Q: The target is a NIPSNAP domain-containing protein from Vibrio: MEVIMLYRIDPEKDLMFAREFLDKPLGSPSPGLSRVLNRMRYDPTGHQLFILTKVPFKEFVLVEMPPEREKPLVYMEEFQFSSIEEAEVELFKMRWKALTGKDLEAQLSE

The starting design is a 74-residue minibinder: MKLNVKINPATGRAEVFTSDGRFIQIIPAGEEDGKLKLTVLEVPKDPSKNPKIEDVEAYLDPDDPDNRVTIEIQ

Co-folded model of the target and the binder:
């Protein structure tokens, strides 16, 4: 039996941590941001969205790994980046939208 | 082959070029018992081929001050 102890991201209270992430995506996260990031890394369906480095330092793409090992990865070719920072920022925004229903850029520019 | 890899604490990621020329990527894959679960991939040189998931279990203790993990691959 799986006990679900998932943190529920609050798009208002946690906005400060989203701002922290966007300010320094590759920095050491605060405890609050760490909690947000840990929630974002969990997908109960078993699918795994991640950043694949195709060419070191030059080419990064979003990829979905299905839970079945023998199935091919699904490349999201419209989501390609020239830096890991850009890729991590975009992935964070996608996960924020998926988990909260809110558009992070809209929230930050209100 | 044993790899001792520093994991980026913000992203949960690492990239390694092995001495035998393989490109290994390590990505966050969830949490188990308070530790960060990691998936280990080999990225082939042929871009038409999919990355190969390594059959290893790797976990990062969030209290490890060095953010290092040892991974054994074949």
């Amino acid at each position: 039996m799986e006990v679900i102890m998932l943190y529920r991201i609050d798009p208002e209270k946690d906005l400060m941590f989203a701002r922290e992430f966007l300010d320094k995506p590759l920095g050491s996260p605060s405890p609050g941001l760490s909690r947000v990031l840990n929630r974002m890394r969990y997908d109960p369906t078993g699918h795994q969205l991640f950043i694949l480095t195709k060419v070191p330092f030059k080419e990064f793409v979003l990829v979905e790994m299905p839970p079945e090992r023998e199935k091919p990865l699904v490349y999201m070719e419209e989501f390609q980046f020239s830096s890991i920072e850009e890729a991590e920022v975009e992935l964070f925004k996608m996960r924020w939208k998926a988990l909260t229903g809110k558009d992070l850029e809209a929230q930050l520019s209100e | 082959m044993k790899l001792n890899v520093k994991i980026n604490p913000a992203t949960g990621r690492a990239e390694v070029f092995t001495s035998d020329g393989r490109f290994i990527q390590i990505i966050p894959a969830g949490e188990e018992d308070g530790k960060l679960k990691l998936t280990v991939l080999e990225v082939p040189k042929d871009p038409s081929k999919n990355p190969k998931i390594e059959d290893v279990e790797a976990y990062l203790d969030p209290d490890d001050p060095d953010n290092r993990v040892t991974i054994e691959i074949q």

Where do they meet?

A: Binder strands lie across target F50, L52, T53, P56 and M65, while a binder loop reaches target L26, R41 and E88. Every structure and outcome here reflects a prediction, not a laboratory measurement. Each mutant is compared with its parent, the best design so far.

Q: What comes of editing the binder from G to A at position 30 and T to L at 39?

A: Computed binding goes up, and both edits are kept. The old residues only graze the target. Now A30 rests against target R41 and Y42, and L39 against target F50 and M65. Better nonpolar coverage is a plausible reason, though neither edit can take sole credit.

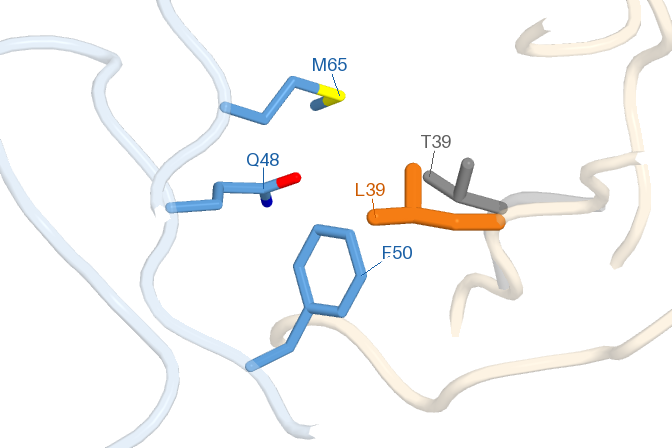
T to L at position 39, with the old side chain gray, the new one orange, and target Q48, F50 and M65 blue. These views use one predicted model apiece and draw its polar contacts as dashes; the text goes by what most predictions agree on, which may be fewer bonds.

Q: And L to Y at position 39, with L to I at 41?

A: Computed binding holds about level, so the parent stays. Y39 keeps target M65 but trades F50 for Q48. I41 meets target F50 and L52, just as leucine does.

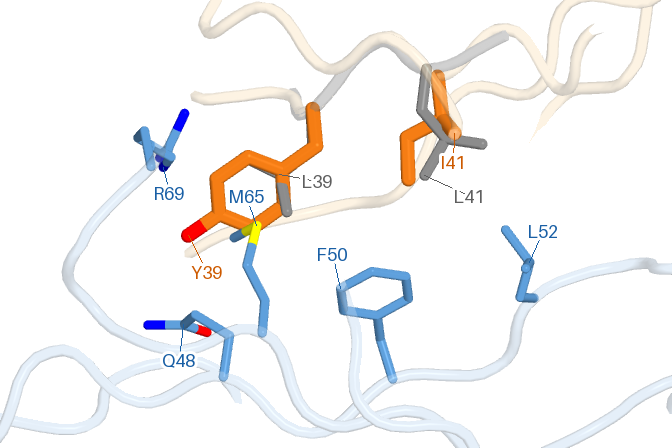
L to Y at 39 and L to I at 41, beside target Q48, F50, L52 and M65.

Q: What about E to D at position 15, with L to A at 36?

A: Computed binding goes down. Binder E15 hydrogen-bonds to target T53, which the shorter aspartate hardly reaches. Position 36 gives up only a faint contact with target R41, so the lost bond is the likelier cause.

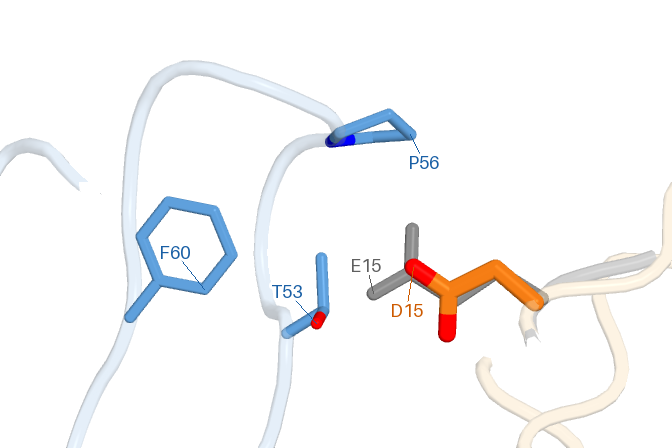
E to D at 15, near target T53, P56 and F60.

Q: F to T at position 23?

A: That sends computed binding down. The binder's ring covers target T53 and P56, whereas threonine finds no steady contact. This patch seems to need a broad nonpolar surface.

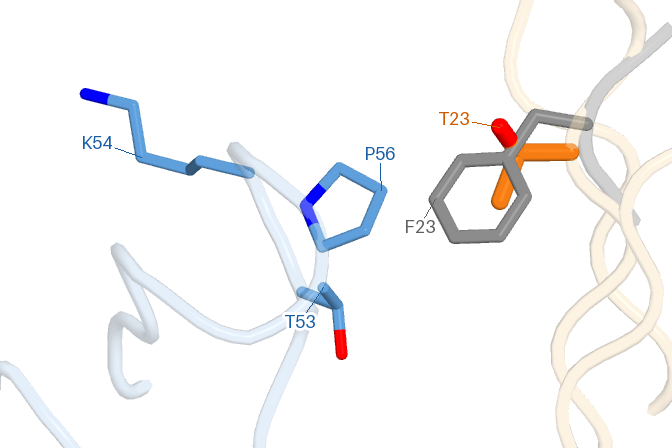
F to T at 23, with target T53, K54 and P56.

Q: E to N at position 31?

A: Computed binding goes up, making this mutant the parent. Simple contact with target N38 becomes a backbone hydrogen bond, and binder V43 gains target L52. The shorter, neutral side chain may let the strand settle better.

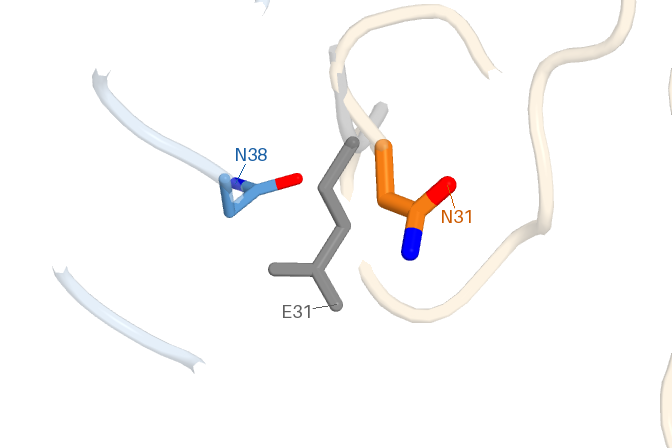
E to N at 31, beside target N38.

Q: How about E to K at position 15, with N to H at 31?

A: Computed binding goes down sharply. Binder K15 and R13 are both left without hydrogen bonds to target T53, while H31 exchanges the bond to target N38 for contact with Y42. Either edit could contribute.

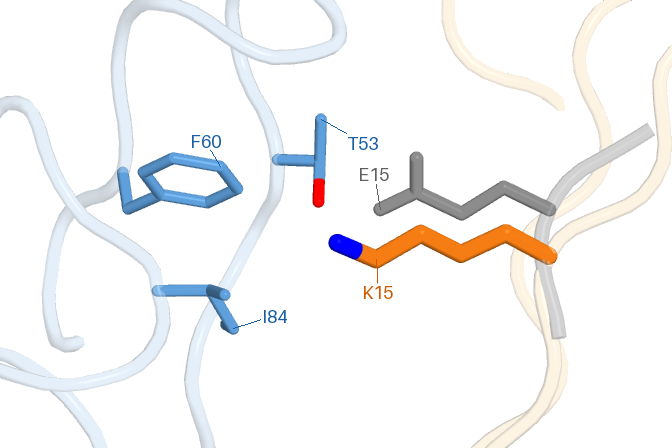
E to K at 15, near target T53, F60 and I84.

Q: A to G at position 10, and N to E at 50?

A: There is little change in computed binding, and neither is kept. G10 replaces alanine's packing against target L26 and G27 with a backbone hydrogen bond to G27. E50 sits more firmly against target P72 than asparagine does.

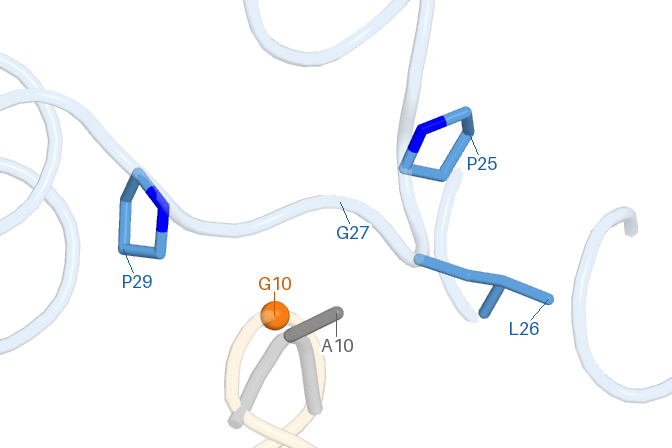
A to G at 10, by target P25, L26, G27 and P29.

Q: A to Q at position 10, with L to N at 41?

A: Computed binding is again about even, and the parent stands. Q10 reaches further than alanine, touching target F21, P29 and L33 and hydrogen-bonding to the backbone of K24 and P25. Polar N41 gives up packing against target F50 and L52. Gain and loss may cancel.

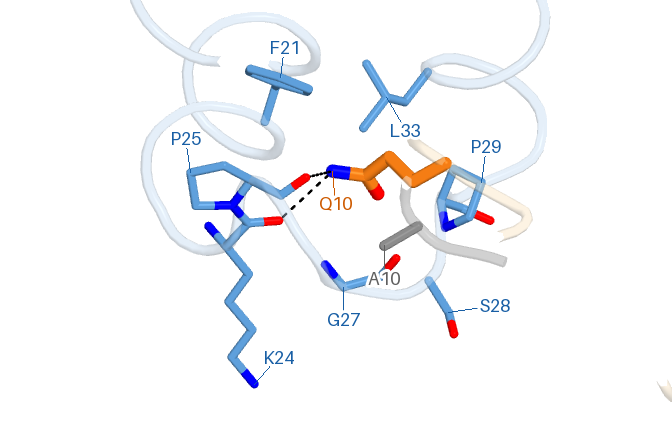
A to Q at 10, among target F21, K24, P25, P29 and L33.

Q: What do P to A at position 9 and E to R at 15 do?

A: They take computed binding far down. Position 9 stays peripheral, but binder positions 15 and 13 both lose their hydrogen bonds to target T53. A positive charge so near binder R13 may unsettle it.

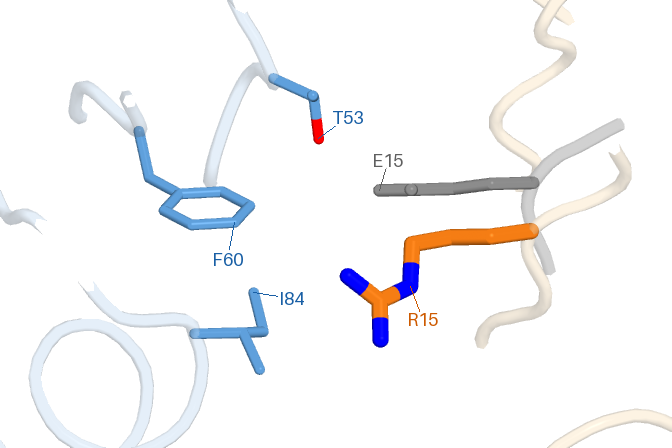
E to R at 15, near target T53, F60 and I84.

Q: F to T at position 23, together with I to M at 53?

A: Computed binding goes down a long way. Threonine again fails to cover target T53 and P56, and binder M53 keeps target M65 but lets go of L73. The two losses may add up.

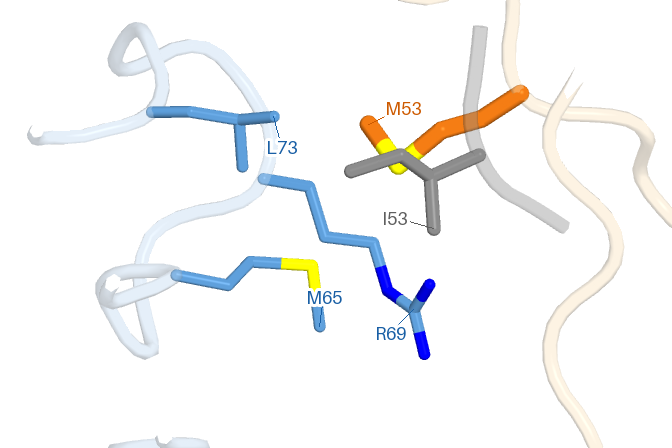
I to M at 53, with target M65, R69 and L73.

Q: E to K at position 15, with L to Y at 41?

A: For this pair, computed binding goes down. K15 leaves target T53 for F57. Y41 keeps target L52 and bonds to the backbone of T53, but loses F50. The new contacts apparently fall short of replacing the old.

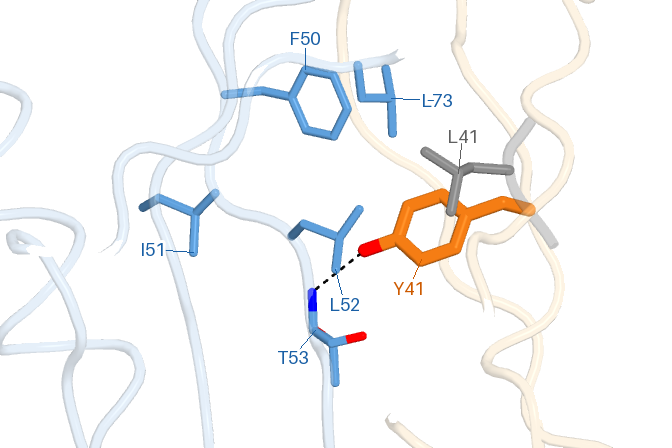
L to Y at 41, beside target F50, L52 and T53.

Q: I to M at position 27?

A: Computed binding goes down steeply. Both residues touch target F50, so that contact does not explain it. Elsewhere, binder N31 loses its bond to target N38, and binder K37 nears the like-charged target R69. Branched isoleucine may hold the arrangement better than flexible methionine.

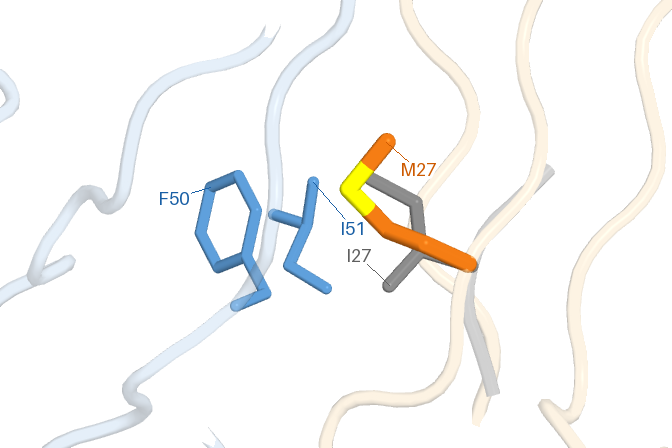
I to M at 27, against target F50 and I51.

Q: R to A at position 13, with L to M at 41?

A: This mutant's computed binding goes far down. Alanine loses arginine's hydrogen bonds to target T53 and the I51 backbone, along with its packing against I51 and I84. M41 preserves contact with target F50 and L52, which points to position 13 as the probable cause.

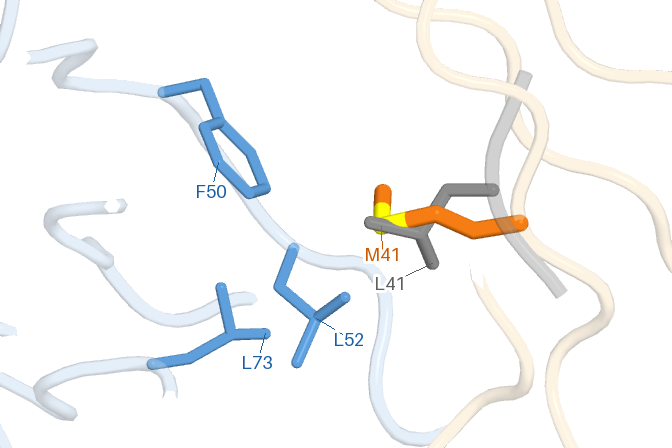
L to M at 41, with target F50, L52 and L73.

Q: F to G at position 23, and L to Q at 39?

A: Computed binding goes down by a wide margin. Glycine leaves the ring's place on target T53 and P56 empty. Q39 hydrogen-bonds to target Q48 but abandons F50 and M65. A polar bond seems poor compensation for the nonpolar contact lost.

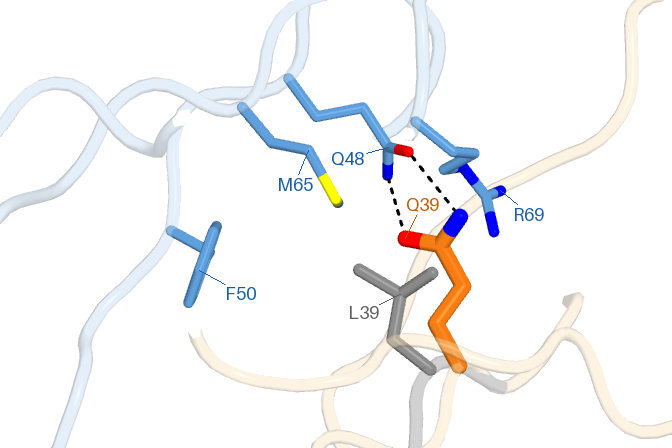
L to Q at 39, near target Q48, F50 and M65.

Q: What about A to G at position 30, with N to E at 50?

A: Computed binding goes up, and both edits pass into the parent. The local contacts do not say why: G30 loosens contact with target R41 and Y42, and E50, like asparagine, only skims the region of target P72. Elsewhere, binder A10 gains a backbone bond to target R41 and binder L39 gains target Q48, though binder N31 loses its bond to target N38.

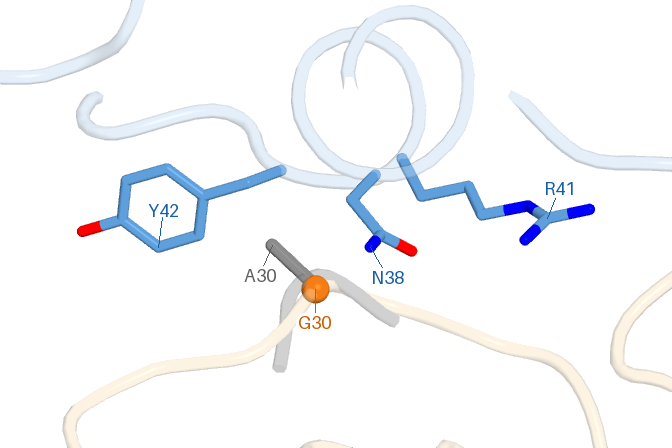
A to G at 30, by target N38, R41 and Y42.

Q: T to D at position 11, with E to Y at 15?

A: Computed binding goes down heavily. Y15 retains the hydrogen bond and packing with target T53, but D11 loses the backbone bond to target R41 and close contact with E88. Repulsion between aspartate and that glutamate is plausible, though tyrosine's bulk could also matter.

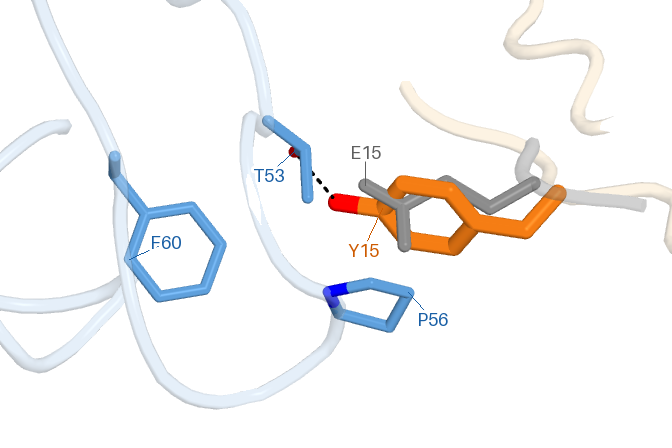
E to Y at 15, near target T53, P56 and F60.

Q: L to R at position 41, and E to P at 54?

A: Together they bring computed binding down. The binder shifts, position 41 stops packing against target F50 and L52, and binder E15 loses target T53. A charge probably suits that nonpolar patch poorly. Position 54 has no steady contact either way, but proline could distort its strand.

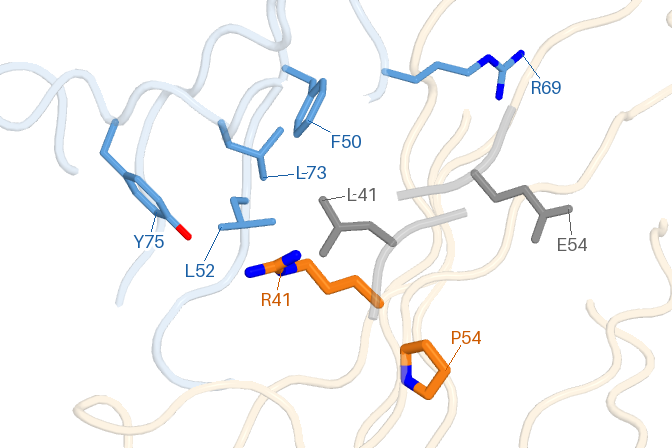
L to R at 41 and E to P at 54, with target F50, L52, L73 and Y75.

Q: E to K at position 15 alone?

A: Computed binding goes down. Lysine trades the hydrogen bond and packing at target T53 for contact with F57. This isolates a cost that earlier pairs only suggest.

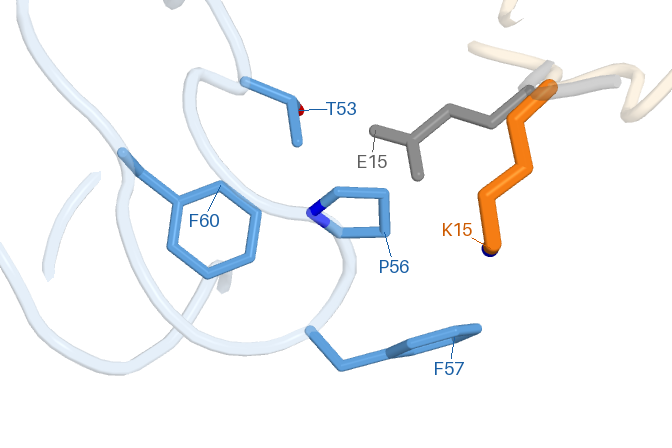
E to K at 15, beside target T53, P56, F57 and F60.

Q: Which design comes out best?

A: The one carrying E to N at position 31, T to L at 39 and N to E at 50, with glycine restored at 30. Its computed binding is far above the start's, and its interface is confidently predicted, including a salt bridge from binder D55 to target R69.

Its sequence is: MKLNVKINPATGRAEVFTSDGRFIQIIPAGNEDGKLKLLVLEVPKDPSKEPKIEDVEAYLDPDDPDNRVTIEIQ

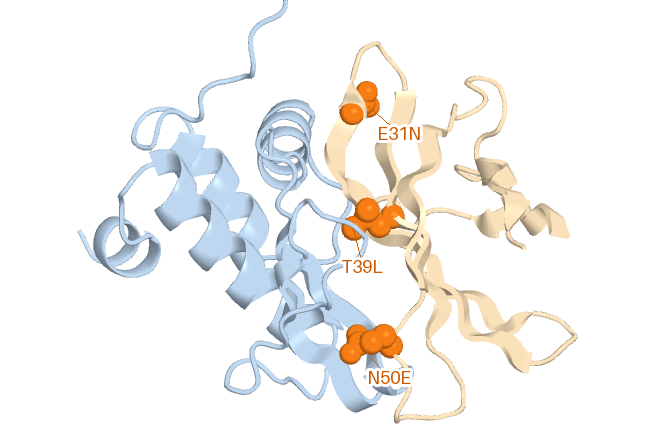
The final complex, with the target pale blue, the binder pale orange and side chains that differ from the start as orange spheres.

Q: So what does this target want from a binder?

A: The predictions favor hydrogen bonds to target T53 from binder R13, E15 and Q25, flanked by nonpolar packing. That means an aromatic F23 over target P56, and branched I27, L39 and L41 over the patch formed by target F50, L52 and M65. Position 41 appears fairly tolerant. Neutral asparagine is favored over glutamate at 31, while E50's own contribution is unclear.

They argue against a positive charge at 15, a small residue at 23 and methionine at 27. Less certainly, since the evidence comes from paired edits, they also disfavor shortening R13 or E15, aspartate at 11, glutamine at 39 and arginine at 41.